# Side-chain swaps in an antibody Fv against NsrR

The target was the bacterial HTH-type transcriptional repressor NsrR: MQLTSFTDYGLRALIYLASLPEGELTSITKVTEIYNVSRNHMVKIINKLGQLGYIETVRGKNGGIRLGKSAESIIVGDVVRAIEPLQIVNCSLDFCHITPACRLKGVLADAREAFLAELDKYTLLTLVEDNAPLLNLLSNPNKL

Starting Fv, numbered sequentially along each chain: VH: QVQLQESGPGLVKPSQTLSLTCSFSGFSLTTRFIKVGWIRQPSGKGLEWLAYINSSGEAEYNPSLKSRLTISKDTSKNQVSLKITSVTAADTAVYFCARIKRGEFDYWGQGTLVTVSS VL: DIQMTQSTSSLSASVGDRVTITCRASQRIGHLLAWYQQKPGKAVKLLIYYADKLQSGVPSRFSGSGSGTDYTLTISSLQQEDFATYFCQQSKDTPWTFGQGTKLEIK

Predicted complex (target, then binder):
Amino acid sequence: MQLTSFTDYGLRALIYLASLPEGELTSITKVTEIYNVSRNHMVKIINKLGQLGYIETVRGKNGGIRLGKSAESIIVGDVVRAIEPLQIVNCSLDFCHITPACRLKGVLADAREAFLAELDKYTLLTLVEDNAPLLNLLSNPNKL
Amino acid sequence: QVQLQESGPGLVKPSQTLSLTCSFSGFSLTTRFIKVGWIRQPSGKGLEWLAYINSSGEAEYNPSLKSRLTISKDTSKNQVSLKITSVTAADTAVYFCARIKRGEFDYWGQGTLVTVSS
Amino acid sequence: DIQMTQSTSSLSASVGDRVTITCRASQRIGHLLAWYQQKPGKAVKLLIYYADKLQSGVPSRFSGSGSGTDYTLTISSLQQEDFATYFCQQSKDTPWTFGQGTKLEIK
């Protein structure tokens, strides 16, 4: 099972921003170089995260992007809830005639909540604090 | 080895400005993801977060007091200062400074009592 | 603002008892909850962070549990030195807020 590409790179972008010194700005171009991802795809991700308040855009010549909230207050599970599609299976009557008696929808909803509850134990800070190997990898973009 | 200590005036008259200083040792306010903040406790009451300042000098304030609060740091002296303007008897409390890591206050000072009275 | 409620303001217990102190948040805060111990004349002490993580130097008889909005601090075998007031605190959103406190009295 994989998160969507949108959610995956959304989390990665936030991790990179959280790895920078507090208040430091970066650019979408730098994020695309770090993760070797198309600029058009990353622009859509950054825009969505900005609408949600997770990224702040500073306009002007010396502008850029940075975290919109402190890394210690960004719960990983909250980000996933905001940007990952929520439906696991299609149990509508258009796709499945046993939907009125189907227990599968309830079981999968419980599993989804367990997955998110585990992610709720972590903030962006817990992913980057005291992590010199991560900082070294992020300073060497696109080696693989 | 982390230690924080508050200093303040003890007694302040209404409408004056309350100035507090936090002196700390065992860490520097240049360390990533570390903050220093202020909490107060009126006699027999709960704890109220006032403000924090981070290593880059960015501050956050309790909105209920925001217009009256100023927090600042002197990194070379390992000090953080808090000012509260236009004080009233409601500002009478024990004032604590504390180190903040991961959003919690992991080391506290002993507190200093400030009384606002004519 | 996120309100933190400790429904019990005072508790009496004997040495050796198992004690549970509860805390409720007005909205979901995940694991961004801490517990503190306050004794008269002493600095406030962090006991539990991230809802269930024991701070270094805190005796193992202290534990935290809960998630979402409902949290507990447990003392598995109460000691004489555990007479204190206990506060919960959320760090999900500013203003960071504390519960009203639960005073633990030893019989």

All structures and binding effects described here were predicted by computation, not measured.

## Heavy-chain K35R

Heavy-chain Lys35, in CDR-H1, formed a salt bridge with target Glu72. Swapping it for arginine gave a predicted gain, and this variant became the reference, the design to be built on and compared against. Arg35 kept the bridge and also paired with target Glu22, probably because its longer side chain and broad guanidinium group could span these carboxylates.

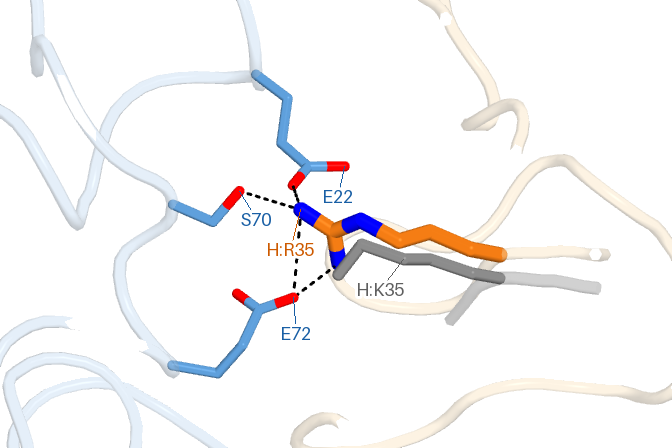
Heavy-chain K35R, with the old side chain in gray, the new one in orange, and target Glu22, Ser70 and Glu72 in blue. In every panel, a dashed line is a polar contact in that particular model; the text follows the consensus of the predictions, so the two can differ.

## Heavy-chain F33G, R102N and G103L

Heavy-chain Phe33 rested against target Leu125 and Val128, with a backbone hydrogen bond to Glu22. In CDR-H3, Arg102 lay on target Leu125 and paired with Glu129, while heavy-chain Gly103 grazed target Glu72. Predicted affinity was far lower after the triple swap, and the reference stood. The variant could not be placed reliably on the target. Lost packing and charge pairing are plausible causes, but no single swap can be blamed.

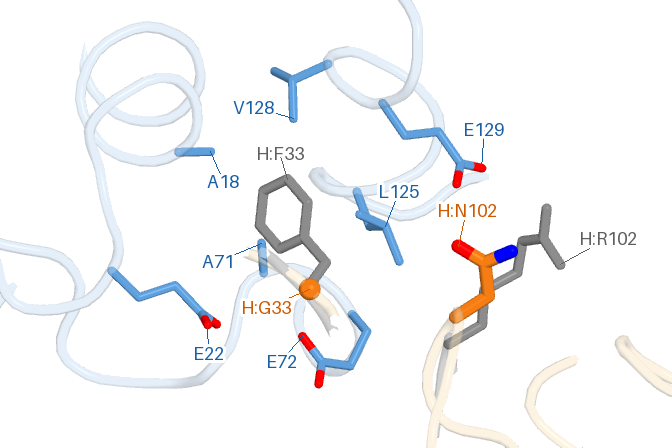
Heavy-chain F33G and R102N, laid onto the earlier design's pose near target Glu22, Leu125, Val128 and Glu129.

## Heavy-chain K101R

Heavy-chain Lys101, in CDR-H3, had no consistent partner on the target. Arginine left predicted affinity essentially unchanged and was not adopted. It did form salt bridges with target Glu129 and Asp130, but the cost of stripping water from these charges may have cancelled their attraction.

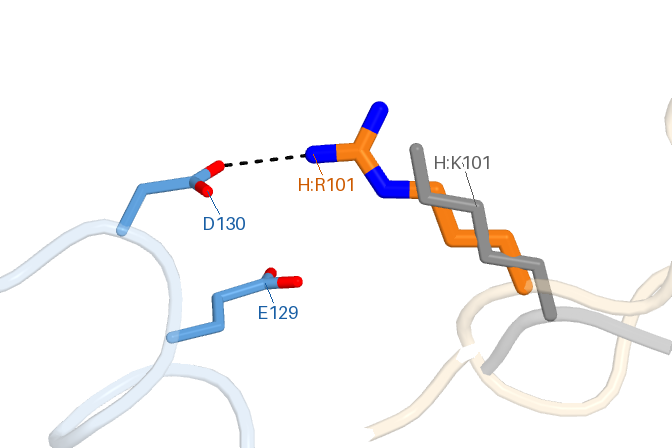
Heavy-chain K101R beside target Glu129 and Asp130.

## Heavy-chain E104M with light-chain L32V and D93G

Heavy-chain Glu104, in CDR-H3, made no lasting contact. Light-chain Leu32, in CDR-L1, sat against target Ile75 and Thr123, and light-chain Asp93, in CDR-L3, paired with target Lys69. With all three swapped, the modelled interface improved, and the variant became the reference.

Val32 touched only target Ile75, while Met104 and Gly93 had no steady partners. Elsewhere, light-chain Arg28 settled against target Arg81, and light-chain Ser91 gained a backbone hydrogen bond to target Ser73. A reseated light chain, or less negative charge facing an acidic site, may have helped; the credit belongs to the set.

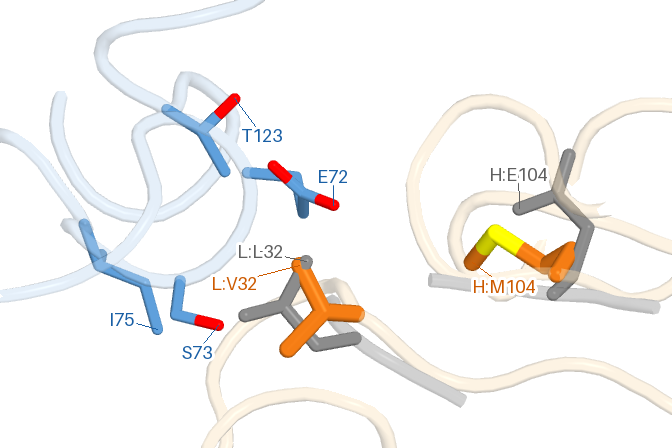
Light-chain L32V and heavy-chain E104M with target Glu72, Ser73, Ile75 and Thr123.

## Light-chain R28E

Light-chain Arg28, in CDR-L1, bridged to target Asp78 and Asp120 and leaned on Arg81 despite their like charges. Glutamate brought a large predicted loss and was discarded. No dependable binding mode emerged, possibly because the target aspartates repelled the new carboxylate.

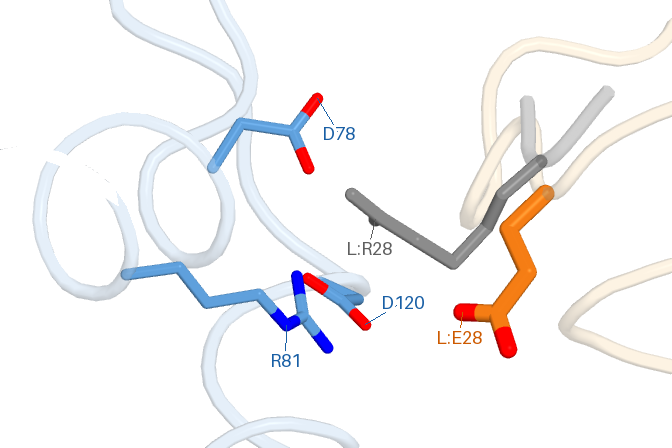
Light-chain R28E near target Asp78, Arg81 and Asp120.

## Light-chain Y50S

Light-chain Tyr50, in CDR-L2, only brushed target Thr123, Leu125, Thr126 and Glu129. The swap to serine was expected to enhance affinity and joined the reference. Ser50 made no stable contact, so new interactions did not explain the gain. Perhaps the bulky ring had crowded this surface without fitting it.

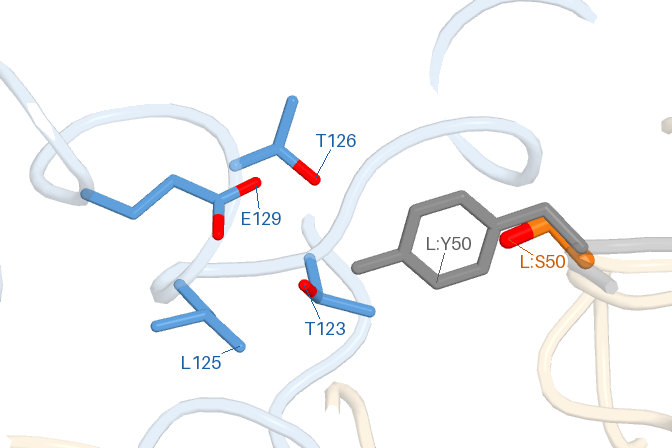
Light-chain Y50S with target Thr123, Leu125, Thr126 and Glu129.

## Heavy-chain F33K

Heavy-chain Phe33 now nestled among target Glu22, Leu125, Val128 and Glu129, keeping its backbone hydrogen bond to Glu22. With lysine there, the modelled interface deteriorated sharply, so phenylalanine stayed.

Lys33 merely skimmed target Glu22 and Leu125. Heavy-chain Arg35 gained a hydrogen bond to target Ser70 but lost its bridge to Glu22, and light-chain Ser91 let go of target Ser73. Even with acids nearby, a flexible cation apparently could not replace a ring covering nonpolar side chains.

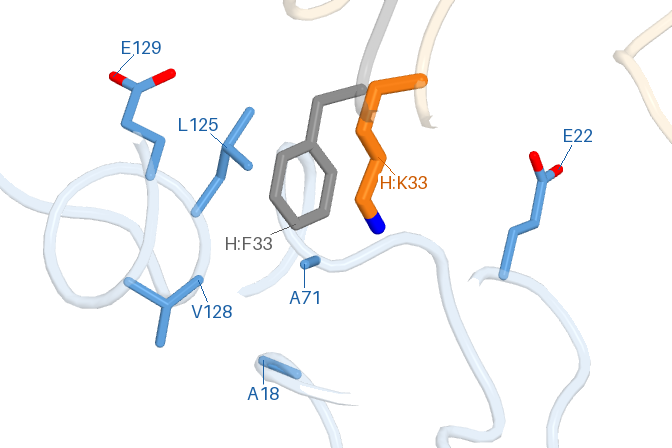
Heavy-chain F33K among target Glu22, Leu125, Val128 and Glu129.

## Heavy-chain R102L with light-chain K92Y

Both original residues combined packing with a salt bridge: heavy-chain Arg102 with target Leu125 and Glu129, and light-chain Lys92, in CDR-L3, with target Ile75 and Asp78. Replacing them lowered predicted affinity greatly, and neither swap was kept. The variant's placement was uncertain, but neutral leucine and tyrosine cannot form those bridges, which likely contributed.

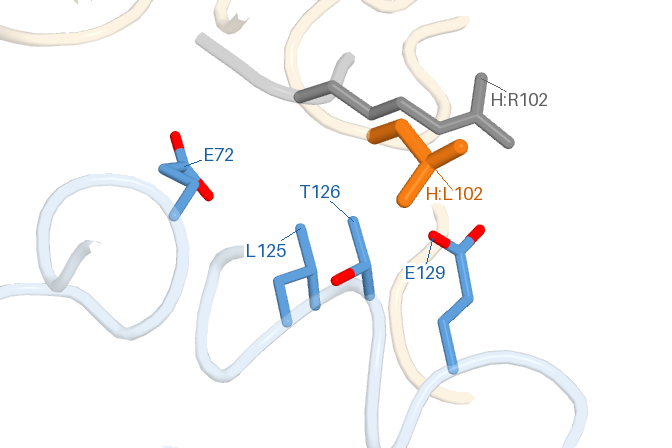
Heavy-chain R102L near target Glu72, Leu125, Thr126 and Glu129.

## Heavy-chain N54D and R102K

Heavy-chain Asn54, in CDR-H2, lightly touched target Glu22, while heavy-chain Arg102 held target Leu125 and Glu129. A large predicted loss followed this pair of swaps, leaving the reference unchanged. Lys102 preserved the packing and the salt bridge, whereas Asp54 put a negative charge beside target Glu22. Repulsion is the more visible explanation, although neither swap was tested alone.

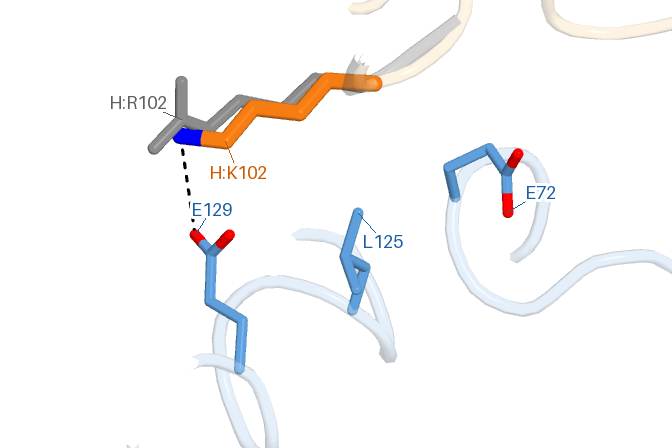
Heavy-chain R102K beside target Glu72, Leu125 and Glu129.

## Light-chain G30S and K92N

Light-chain Gly30, in CDR-L1, made glancing contact with target Ile75 and Asp120, and light-chain Lys92 engaged target Ile75 and Asp78. Together the swaps were expected to reduce affinity severely, and both were dropped. The model gave no trustworthy arrangement of the complex. Short, neutral asparagine would forfeit the salt bridge, though serine might also have strained a loop suited to glycine.

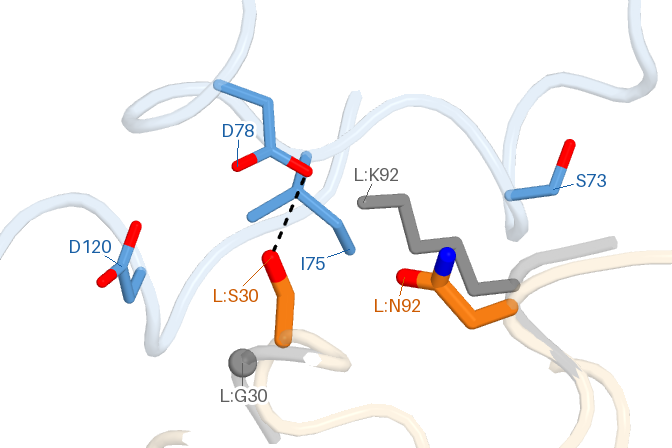
Light-chain K92N and G30S with target Ser73, Ile75, Asp78 and Asp120.

## Light-chain G93E

Light-chain Gly93 had no regular contact with the target. Predicted affinity was about the same with glutamate, so glycine remained. Glu93 found no partner either, suggesting a tolerant position. Elsewhere, with no net benefit, heavy-chain Arg32 met target Glu22, heavy-chain Glu58 paired with target Arg66, and light-chain Arg28 paired with target Asp78.

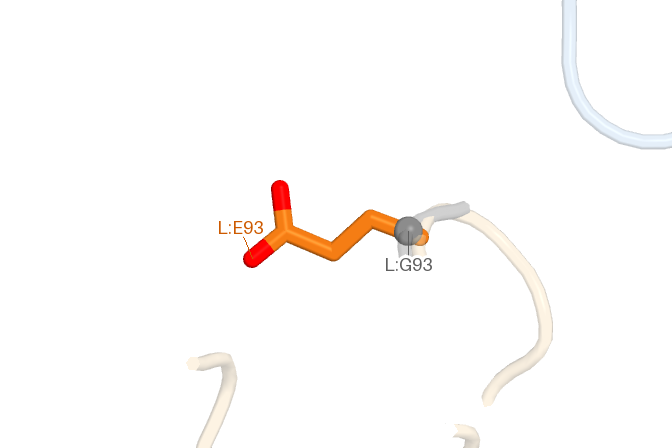
Light-chain G93E, with no target residue close enough to draw.

## Heavy-chain E60K with light-chain W96T

Heavy-chain Glu60, in CDR-H2, lacked a steady contact, and light-chain Trp96, in CDR-L3, scarcely reached target Ser73. Predicted affinity was higher with both swapped, and the variant became the reference. Neither new residue engaged the target, and light-chain Ser91 lost its backbone hydrogen bond to target Ser73, so the contacts did not account for the result. A more favorable overall charge or reduced bulk might have contributed.

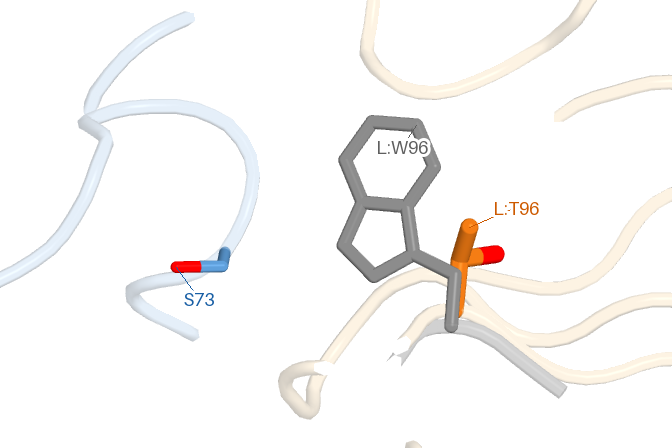
Light-chain W96T near target Ser73.

## Light-chain K92Y

Light-chain Lys92, lying along target Ile75 and paired with Asp78, was now swapped for tyrosine alone. The predicted loss was large, and lysine was retained.

Tyr92 pressed against target Ser73 and Ile75, but the salt bridge was gone. Farther off, heavy-chain Phe33 lost its hydrogen bond and packing with target Glu22, and heavy-chain Tyr52 lost its hydrogen bond to target Ser70. Every variant lacking this lysine fared badly, suggesting that its charge helped anchor the Fv.

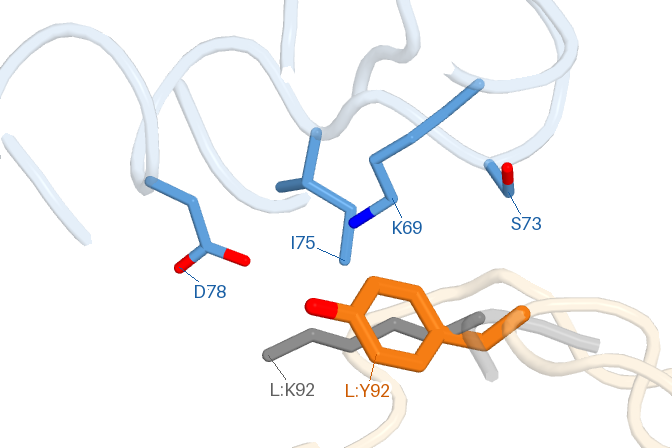
Light-chain K92Y with target Lys69, Ser73, Ile75 and Asp78.

## Heavy-chain N54H

Heavy-chain Asn54 still just reached target Glu22. On swapping it for histidine, the modelled interface deteriorated, and the reference held.

His54 hydrogen-bonded to target Glu22 and lay against it. However, heavy-chain Phe33 lost its own hold on that glutamate while gaining contact with target Glu129. Heavy-chain Arg32 stopped packing against target Ser19, and heavy-chain Glu58 came near the like-charged target Glu22. The new contact seemed to displace more useful ones.

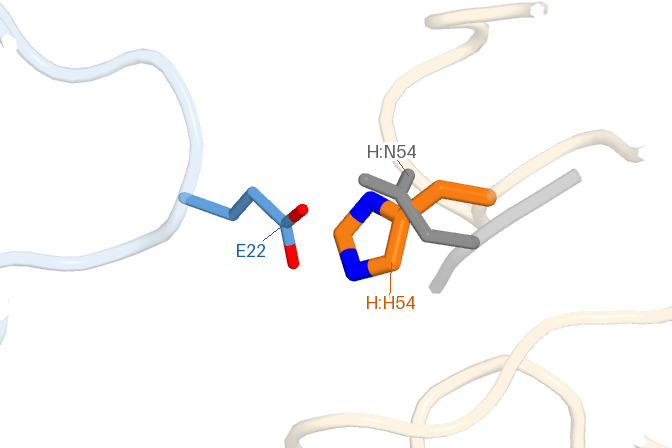
Heavy-chain N54H beside target Glu22.

## Heavy-chain R32S, F33L and R102L

Heavy-chain Arg32, in CDR-H1, rested on target Ser19 and hydrogen-bonded to its backbone. Heavy-chain Phe33 contacted target Glu22, Leu125 and Val128, and heavy-chain Arg102 held target Leu125 and Glu129. This triple swap left predicted affinity much lower and was set aside.

Ser32 only grazed target Glu22, and Leu33 hardly touched target Glu22 and Leu125. Leu102 still lay on target Leu125 but offered no salt bridge, and heavy-chain Tyr52 lost its bond to target Ser70. The loss probably reflected several contacts weakening together.

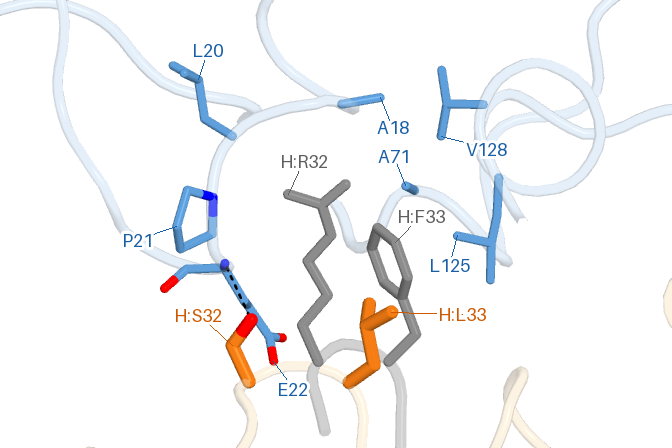
Heavy-chain R32S and F33L near target Ala18, Glu22, Leu125 and Val128.

## Heavy-chain R32S, F33I and R102L

The same heavy-chain residues, contacting target Ser19, Glu22, Leu125, Val128 and Glu129, were swapped with isoleucine at position 33. The combination was expected to reduce affinity greatly and was not carried forward. No convincing bound structure was found. Branched aliphatic side chains may be poor substitutes for a flat ring, but the accompanying swaps prevented a firm conclusion.

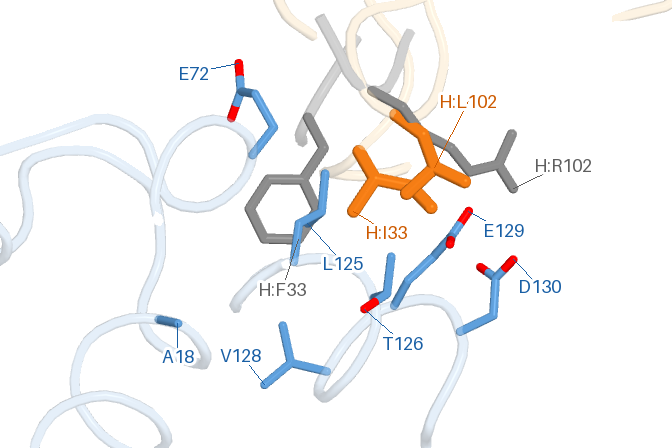
Heavy-chain F33I and R102L near target Ala18, Leu125, Val128 and Glu129.

## The resulting design

The best design overall was the last reference: VH: QVQLQESGPGLVKPSQTLSLTCSFSGFSLTTRFIRVGWIRQPSGKGLEWLAYINSSGEAKYNPSLKSRLTISKDTSKNQVSLKITSVTAADTAVYFCARIKRGMFDYWGQGTLVTVSS VL: DIQMTQSTSSLSASVGDRVTITCRASQRIGHVLAWYQQKPGKAVKLLIYSADKLQSGVPSRFSGSGSGTDYTLTISSLQQEDFATYFCQQSKGTPTTFGQGTKLEIK

It carried heavy-chain K35R, E60K and E104M, and light-chain L32V, Y50S, D93G and W96T. Its predicted affinity was far higher than that of the starting Fv, and its interface was modelled with moderate confidence.

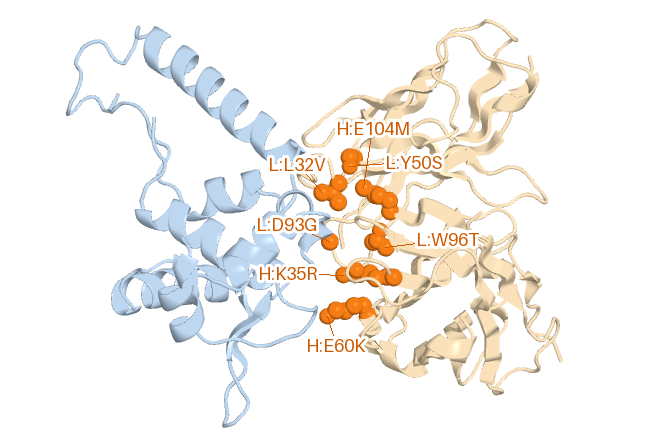
The whole final complex, with the target in pale blue, the binder in pale orange, and side chains that differ from the start as orange spheres.

## What NsrR wants from a binder

The predictions favored an aromatic contact supported by long, positively charged side chains. Heavy-chain Phe33 covered target Leu125 and Val128. Heavy-chain Arg35 spanned target Glu22 and Glu72, and light-chain Lys92 combined packing against target Ile75 with a bridge to Asp78. Heavy-chain Arg102, at target Leu125 and Glu129, and heavy-chain Arg32, at target Ser19, also appeared worth keeping, though neither was swapped alone. Arginine was strongly preferred to glutamate at light-chain position 28, although its salt bridges came and went and it finally just leaned on target Arg81.

Supporting contacts came from heavy-chain Tyr52 at target Ser70, light-chain His31 at target Asp120 and Lys121, and light-chain Val32 at target Ile75. Where bulky rings made only marginal contact, the predictions favored small polar residues: serine at light-chain position 50 and, as part of a paired swap, threonine at 96.

The models argued against acids at light-chain position 28 and probably heavy-chain position 54, against giving up the ring of heavy-chain Phe33 or the charge of light-chain Lys92, and against new contacts to target Glu22 that displace existing ones.